# A nanobody against a Sulfurospirillum DUF2249 protein

An exposed isoleucine stood at the centre of the site, projecting from a helix toward the binder's first two antigen-binding loops, CDR1 and CDR2. It belonged to the target, a DUF2249 domain-containing protein from an unclassified Sulfurospirillum. The binder was a nanobody, altered by one swap per round.

The target sequence, possibly a single domain of the protein: MSELKQEIKVEGATVAFYTYKENDFEVIEFDSSSCVPPEPMINAMLGLELLKHSQMKLVMINHRSPVGLYPKIAEHFQTKESVLADGRVKVEVFYKEGVSDKADLSDKSCNG

The starting nanobody: QVQLQESGGGLVQPGGSLRLSCAASGRTSNIPYMSWFRQAPGKEREFVAVALKVRGLTFYADSVQGRFTVSRDDAKNTVYLQMNSLKPEDTAVYYCAISIEVADNEFDYYWGQGTQVTVSS

In silico complex, binder last:
């Protein structure tokens, strides 16, 4: 199982981001398991801006469930959370059905 | 080599407002994040708000969303926290923190000494 991950530069991020293909998805991935708040949330929000269509997803690796993130993104995104073998949490974030690139995240004046 | 000085704390009644300021001095050539944290007695320090240099983005803890506003003045290397509709639960020592990029994707964090905010009738 060899995944060709390519590092990409994300302005404002505190960790490295990577892109690769997984099945039918183009994946944007980062690992915030060594970060302190608010860095995981900042990195997640910056990464979500890179999702341009429904065949892309964001993958966040974290030490714990990022419960503060979920309500901030729930209007446009759905999530799937799982626990990795080493105890870290993996969160997959993708557009909700019928919402893909129709909504600009910056167009929503969300308070967080 | 980086010094942070908070100001603006004090005693205020519930429903009142305060404005905190934090000025960074020293080796402050690029500050991607300017943040506020707080710590109430007997509790862990918690995130309050952050202002990013990137596109002027701001993020808030749920407990202060809609009541607090963070802003920054990059010409003065200063971050502000406007606190409105204050509640007794907001009583804490408020700390500013900044990050300084020291290498590609490497950041140092600097903390102020804190300013006391007390919300009490």
């Amino acid at each position: 199982m060899s995944e060709l991950k390519q590092e990409i530069k994300v302005e404002g991020a505190t960790v490295a981001f990577y892109t690769y293909k997984e099945n039918d998805f183009e994946v944007i991935e980062f690992d915030s398991s060594s970060c302190v708040p608010p860095e995981p949330m900042i990195n997640a929000m910056l990464g979500l801006e890179l999702l341009k269509h429904s065949q892309m997803k964001l993958v966040m690796i974290n030490h714990r469930s990022p419960v503060g993130l979920y309500p901030k993104i729930a209007e446009h995104f759905q999530t799937k959370e799982s626990v990795l073998a080493d105890g870290r949490v993996k969160v997959e974030v993708f557009y909700k059905e019928g919402v893909s690139d129709k909504a600009d995240l910056s167009d929503k004046s969300c308070n967080g | 080599q980086v010094q942070l000085q908070e100001s603006g704390g004090g005693l205020v009644q519930p429903g009142g407002s305060l404005r905190l300021s934090c000025a960074a001095s020293g080796r402050t050539s690029n500050i991607p994040y300017m943040s506020w944290f707080r710590q109430a007695p007997g509790k862990e320090r918690e995130f309050v708000a952050v202002a990013l240099k990137v596109r002027g983005l701001t993020f808030y803890a749920d407990s202060v969303q809609g009541r607090f506003t963070v802003s920054r003045d990059d010409a003065k290397n200063t971050v502000y926290l406007q606190m409105n509709s204050l509640k007794p639960e907001d009583t804490a020592v408020y700390y500013c923190a900044i990050s300084i990029e020291v290498a590609d994707n490497e950041f140092d964090y600097y903390w102020g000494q804190g300013t006391q905010v007390t919300v009490s009738s």

All structures were modelled, and computation rather than experiment decided whether a swap strengthened binding, weakened it or left it alone. Each swap was made in the parent sequence, meaning the best design up to that point, and compared with it. Residues were numbered sequentially along each chain, without an antibody scheme.

## Round 1: phenylalanine 59 to tyrosine

The binder's Phe59, in CDR2, lay against Ile42 and Met45 of the target helix. With tyrosine there, the design came out far ahead in the prediction and became the parent sequence. Tyr59 kept both contacts and reached the target's Met41, while the binder's Asn105 settled against target Thr14. Broader coverage of the helix may have helped, although the added hydroxyl had no evident hydrogen-bond partner.

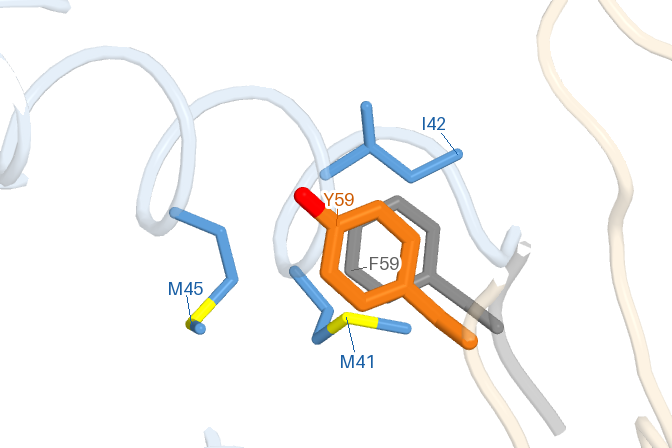
Phenylalanine 59 to tyrosine, with the old side chain in gray, the new one in orange, and target Met41, Ile42 and Met45 in blue. Only one of the repeated predictions is pictured each time, with dashes for its possible hydrogen bonds; the text counts only contacts that most of the models share.

## Round 2: tyrosine 33 to threonine

In CDR1, Tyr33 hydrogen-bonded to the backbone of target Gly12 and touched Thr14, Glu39 and Ile42. The threonine variant was predicted to bind worse and was dropped. Thr33 made only a hydrogen bond to target Glu39, and the nanobody shifted: its Asn105 moved to target Glu7 and Ile8, and its Tyr60 backbone lost a hydrogen bond to target Lys72. Threonine was probably too short to replace the ring's packing.

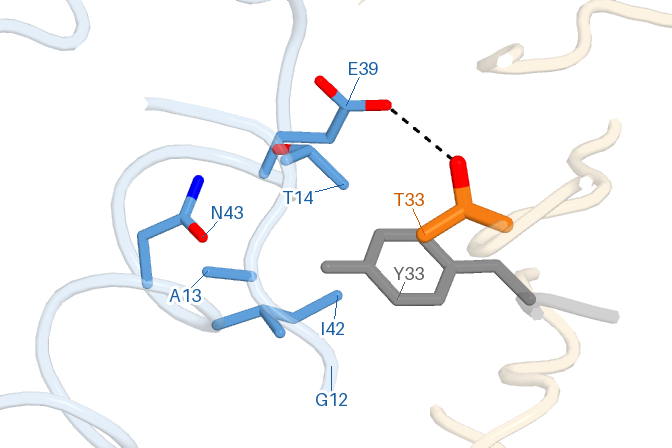
Tyrosine 33 to threonine, with target Gly12, Thr14, Glu39 and Ile42.

## Round 3: arginine 55 to serine

Arg55 of CDR2 formed a salt bridge with the target's Glu49. Serine put the design far behind in the prediction, so arginine stayed. No reliable arrangement of the complex emerged. A short, neutral side chain could not reproduce the charge pair, which had plausibly helped to anchor the loop.

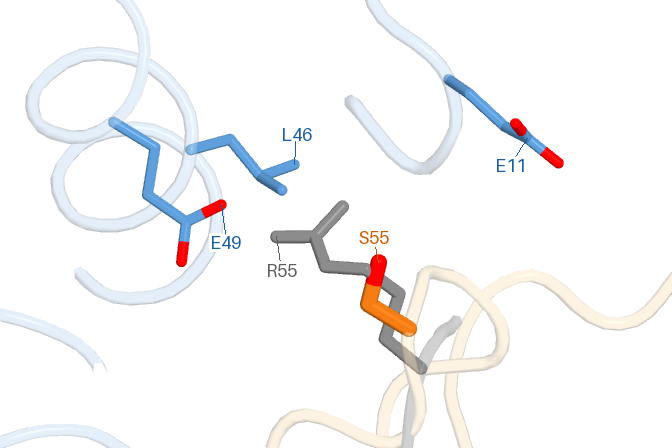
Arginine 55 to serine, with target Glu11, Leu46 and Glu49.

## Round 4: tyrosine 33 to leucine

Leucine replaced the binder's Tyr33, which stretched between the target's Gly12 loop and its helix. Predicted binding was worse, and the parent sequence stood. Leu33 touched target Thr14 and Glu39 but neither reached Ile42 nor bonded to Gly12, and the binder's Tyr60 and Asn105 lost contacts too. Hydrophobic bulk alone seemed a poor substitute for a hydroxyl-bearing ring.

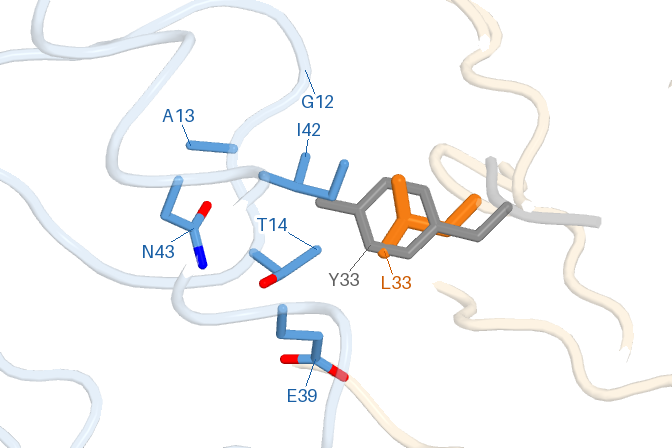
Tyrosine 33 to leucine, beside target Gly12, Thr14, Glu39 and Ile42.

## Round 5: phenylalanine 107 to isoleucine

Phe107, in CDR3, rested on the target's Thr14. The isoleucine design came out behind in the prediction and was set aside. Ile107 found no lasting contact, and nearby Asn105 came away from target Thr14 and Val15. The ring may have both covered the threonine and supported the shape of CDR3.

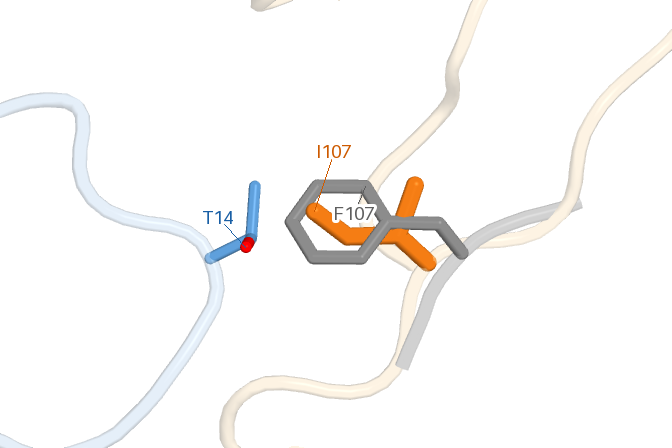
Phenylalanine 107 to isoleucine, with target Thr14.

## Round 6: leucine 57 to arginine

Leu57 of CDR2 only grazed the target's Leu46. With arginine, the nanobody was predicted to bind better, and the swap was carried forward. Arg57 joined Arg55 in pairing with target Glu49, so the gain probably came from turning an underused hydrophobic group into a charge partner. Meanwhile the binder's Tyr33 left target Gly12 and Thr14 to touch Pro38 and hydrogen-bond to Glu39, and its Tyr59 slipped off target Ile42.

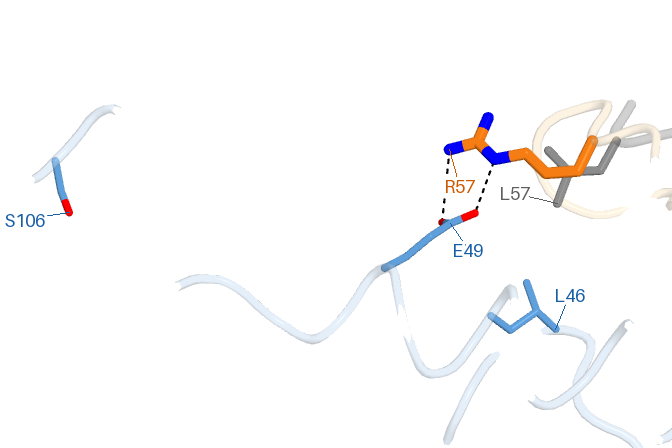
Leucine 57 to arginine, with target Leu46, Glu49 and Ser106.

## Round 7: asparagine 105 to leucine

By now Asn105 in CDR3 touched only the target's Val15. Leucine came out ahead in the prediction and entered the parent sequence. Leu105 lay along target Thr14, Val15 and Ala16, a stretch rich in methyl groups that likely suited a hydrocarbon side chain better than a polar amide.

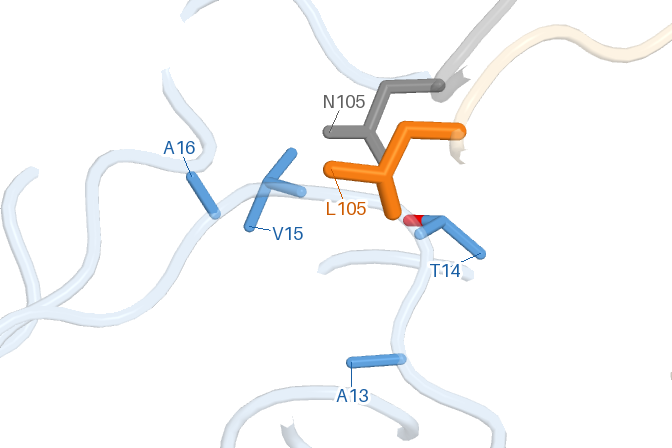
Asparagine 105 to leucine, alongside target Ala13, Thr14, Val15 and Ala16.

## Round 8: leucine 52 to tyrosine

CDR2's Leu52 sat against Ile42 and Leu46 of the target helix. The tyrosine variant was predicted to bind far worse and went no further. Tyr52 touched target Ile42 and hydrogen-bonded to its backbone, but lost Leu46. Elsewhere, binder Phe37, Arg55 and Asp62 parted from target Pro38, Glu11 and Pro71, respectively. The larger ring apparently disturbed more than its hydrogen bond could repay.

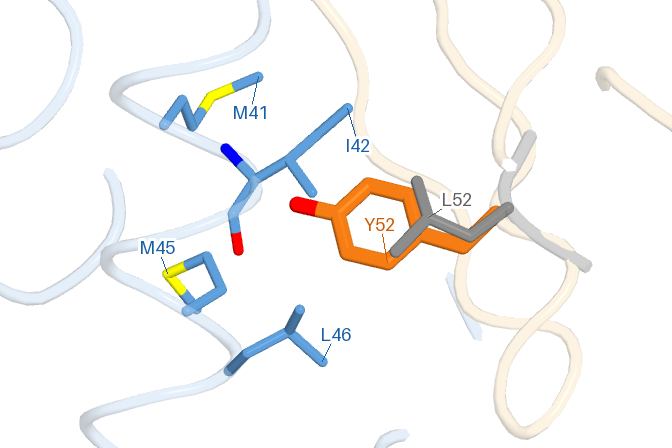
Leucine 52 to tyrosine, with target Met41, Ile42, Met45 and Leu46.

## Round 9: serine 35 to glycine

Ser35, at the end of CDR1, made only glancing contact with target Pro38. Glycine fell far behind in the prediction and was discarded. The complex could not be modelled with confidence, so contacts offered no explanation. Removing the side chain may have loosened the nanobody's own structure.

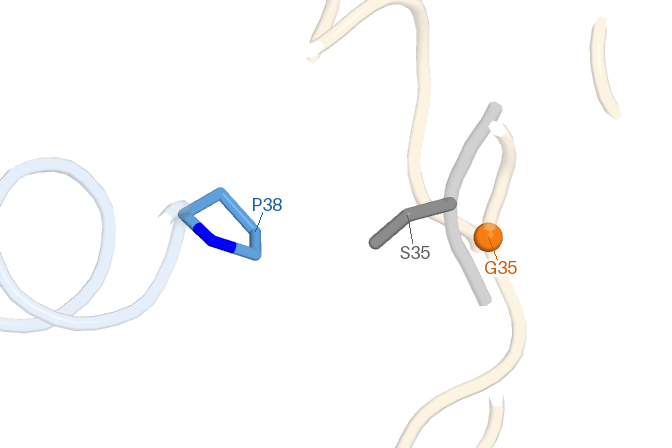
Serine 35 to glycine, with target Pro38.

## Round 10: valine 54 to arginine

Val54 in CDR2 leaned on the target's Glu11 and Gly12. Arginine worsened predicted binding, and valine was retained. Arg54 still touched target Glu11 and added a salt bridge to Glu49, but binder Arg55 lost its bridge to Glu11 and binder Leu52 left target Leu46. Another arginine at an already paired glutamate probably added little while unsettling its neighbours.

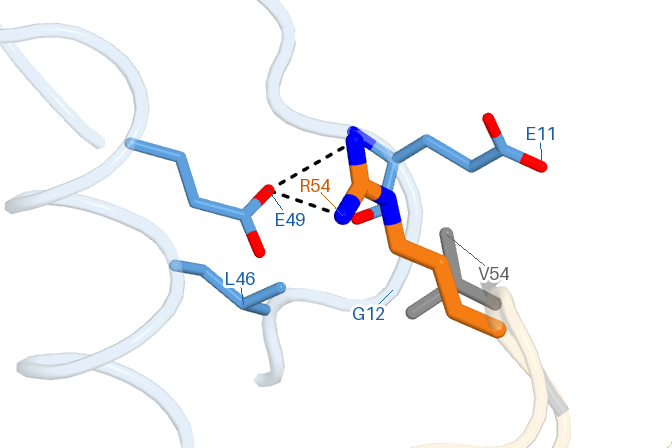
Valine 54 to arginine, with target Glu11, Gly12, Leu46 and Glu49.

## Round 11: serine 35 to aspartate

Aspartate took the place of the binder's Ser35, at the fringe of target Pro38. The design was predicted to bind far worse and was not kept. It yielded no dependable bound structure, but one plausible cost was placing a negative charge in a sheltered spot beside a nonpolar proline ring.

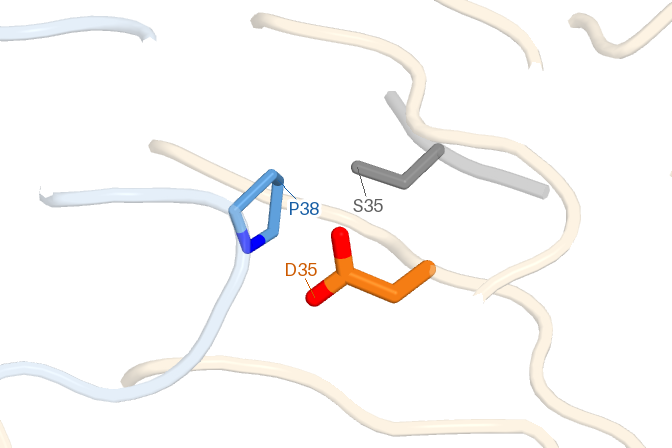
Serine 35 to aspartate, shown with target Pro38.

## Round 12: threonine 58 to serine

Thr58 of CDR2 had no persistent contact with the target. Serine came out about level in the prediction, leaving the parent sequence unchanged. Ser58 was equally unengaged, which suggested that the missing methyl group had contributed little to recognition.

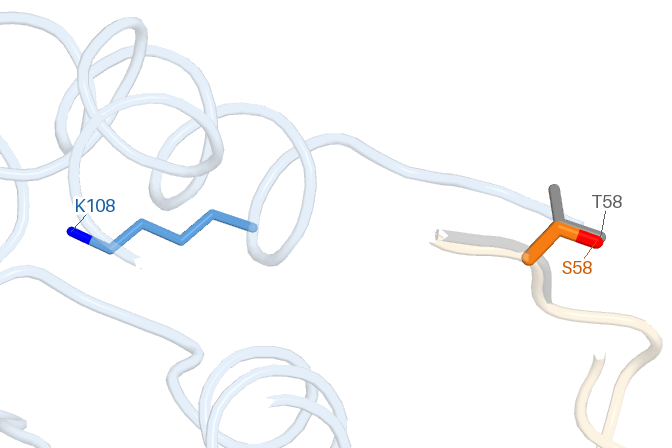
Threonine 58 to serine, with target Lys108.

## Round 13: valine 50 to leucine

Val50, at the start of CDR2, nestled against the target's Pro38 and Ile42. The prediction placed leucine behind, so valine remained. Leu50 reached the same partners, but the binder's Leu52 lost target Leu46. The extra carbon may have crowded a space that valine already filled.

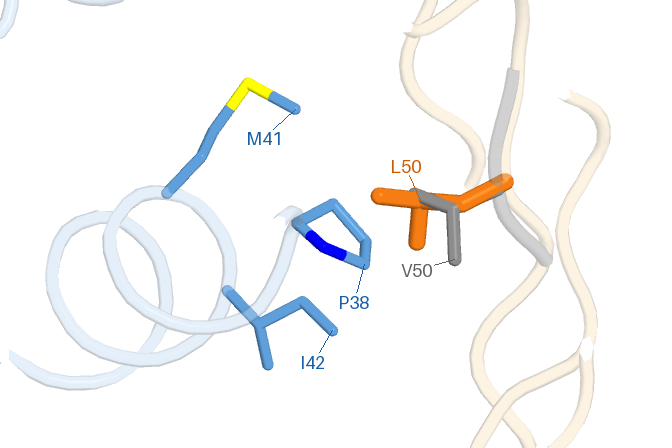
Valine 50 to leucine, with target Pro38, Met41 and Ile42.

## Round 14: tyrosine 59 to isoleucine

The binder's Tyr59 covered target Met41 and Met45. With isoleucine, predicted binding was about the same, and tyrosine stayed. Ile59 touched both methionines as well as target Ile42 and Lys72, while the binder's Phe47 lost Met41. In this parent sequence, nonpolar packing apparently sufficed without a ring or hydroxyl, leaving the size of the first round's gain partly unexplained.

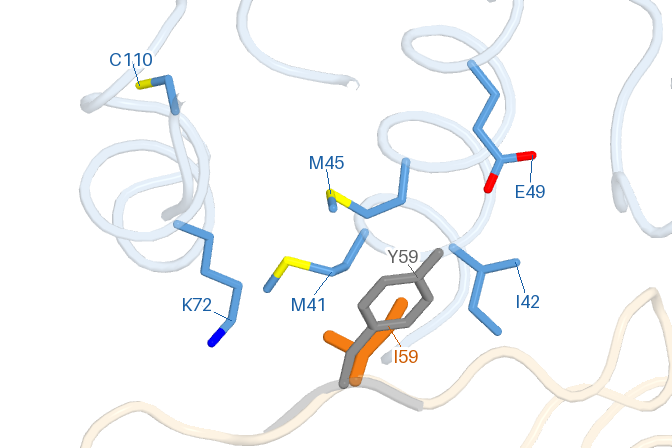
Tyrosine 59 to isoleucine, with target Met41, Ile42, Met45 and Lys72.

## Round 15: valine 54 to proline

Proline was substituted for the binder's Val54, which bordered target Glu11 and Gly12. This variant came out behind in the prediction and was dropped. Pro54 preserved both contacts, yet neighbouring Arg55 lost its salt bridge to target Glu11. Both swaps at position 54 broke that bridge, suggesting that valine helped to position the arginine.

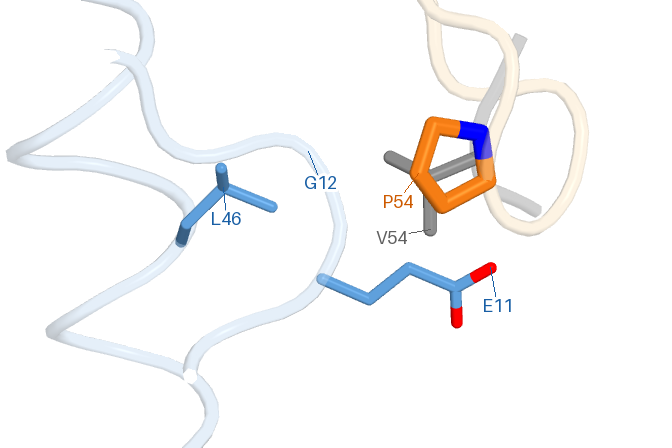
Valine 54 to proline, with target Glu11, Gly12 and Leu46.

## Round 16: leucine 105 to valine

Leu105 of CDR3 spanned the target's Thr14, Val15 and Ala16. Shortened to valine, it gave a design predicted to bind worse, so leucine was kept. Val105 fell short of Ala16, and the binder's Asp104 lost its salt bridge to target Lys9. Reach seemed to matter here as well as hydrophobicity.

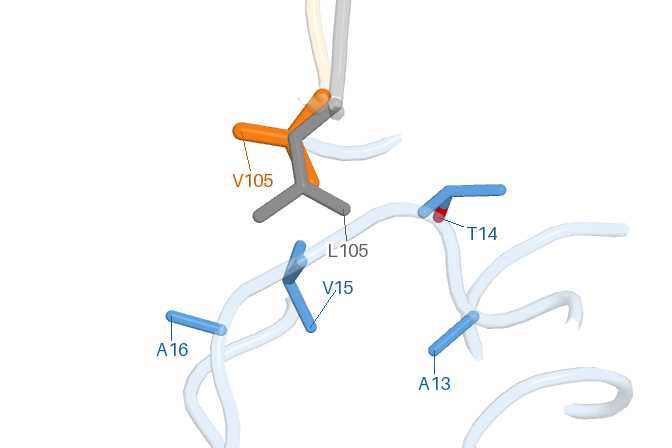
Leucine 105 to valine, alongside target Ala13, Thr14, Val15 and Ala16.

## Round 17: tyrosine 33 to arginine

The binder's Tyr33 now lay against target Pro38, Glu39 and Ile42, with a hydrogen bond to the glutamate. Arginine landed far behind in the prediction and was rejected. Despite its charge, Arg33 did not pair with Glu39, instead bonding to the backbone of target Gly12 and touching Thr14. Binder Phe37, Val50 and Asp62 each lost a contact with a target proline, so the ring had probably helped to seat the wider interface.

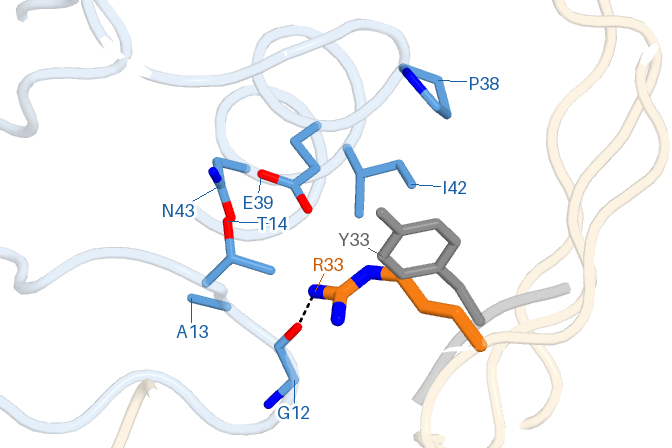
Tyrosine 33 to arginine, with target Gly12, Thr14, Pro38, Glu39 and Ile42.

## Round 18: phenylalanine 107 to leucine

Leucine replaced Phe107, the CDR3 ring lying on target Thr14. Predicted binding was far worse, and the parent sequence held. Leu107 still touched Thr14, but the binder's Tyr33 moved from target Pro38 and Glu39 to Gly12 and Thr14. Together with the isoleucine result, this suggested that the flat ring organized nearby binder residues in a way that branched side chains could not.

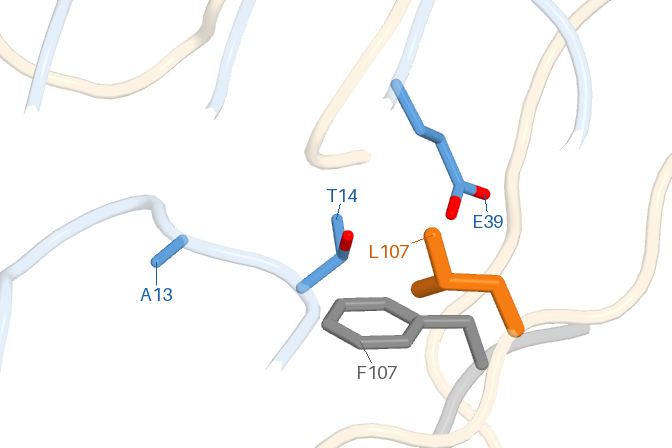
Phenylalanine 107 to leucine, with target Ala13, Thr14 and Glu39.

## Round 19: serine 35 to isoleucine

The binder's Ser35, which just brushed target Pro38, was enlarged to isoleucine. The variant came out behind in the prediction and was not adopted. Ile35 made fuller contact with Pro38, while binder Tyr33 withdrew from that proline and Glu39 toward target Gly12 and Thr14. The added bulk may have displaced a more useful neighbour.

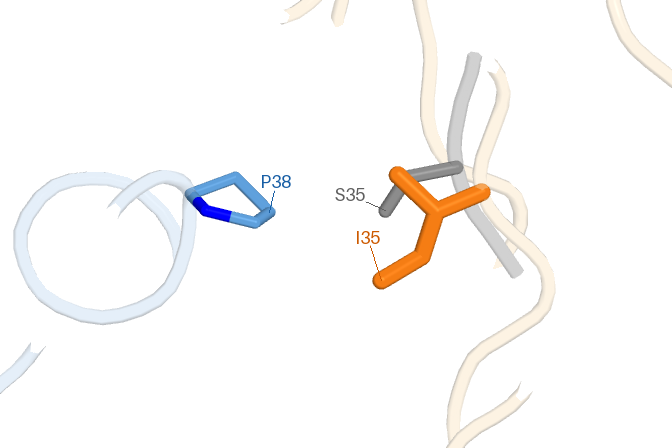
Serine 35 to isoleucine, beside target Pro38.

## The resulting design

The best design combined phenylalanine 59 to tyrosine, leucine 57 to arginine and asparagine 105 to leucine. It was predicted to bind far better than the starting nanobody, and its interface was modelled with confidence.

Its sequence: QVQLQESGGGLVQPGGSLRLSCAASGRTSNIPYMSWFRQAPGKEREFVAVALKVRGRTYYADSVQGRFTVSRDDAKNTVYLQMNSLKPEDTAVYYCAISIEVADLEFDYYWGQGTQVTVSS

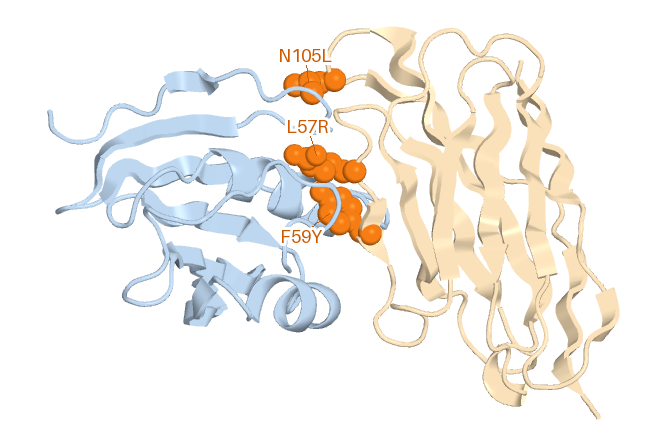
The whole final complex, with the target in pale blue, the binder in pale orange, and the binder's changed side chains, Arg57, Tyr59 and Leu105, as orange spheres.

## What the target wanted from a binder

The predictions favored closely fitted nonpolar side chains over the target's Pro38, Met41, Ile42, Met45 and Leu46. The binder supplied Val50, Leu52 and the framework rings Phe37 and Phe47, with tyrosine or isoleucine serving about equally at position 59. At binder position 33, tyrosine outperformed every alternative tried, combining ring packing with a hydrogen bond to target Glu39. Along the target's loop from Thr14 to Ala16, the preference was for leucine's reach at binder position 105 and an aromatic ring at 107.

Around this core, the predictions favored complementary charges, notably binder Arg55 and Arg57 at target Glu49, with Arg55 also reaching Glu11. The binder's Asp62 and Asp104 paired with target Lys72 and Lys9, respectively, though neither was varied.

In the binder, the predictions disfavored extra bulk at positions 50 and 52, loss of Arg55 or of the rings at 33 and 107, and every replacement tried for Ser35 or Val54. A new hydrogen bond or salt bridge was no guarantee of better predicted binding, since it could come at the cost of contacts that neighbouring residues already made.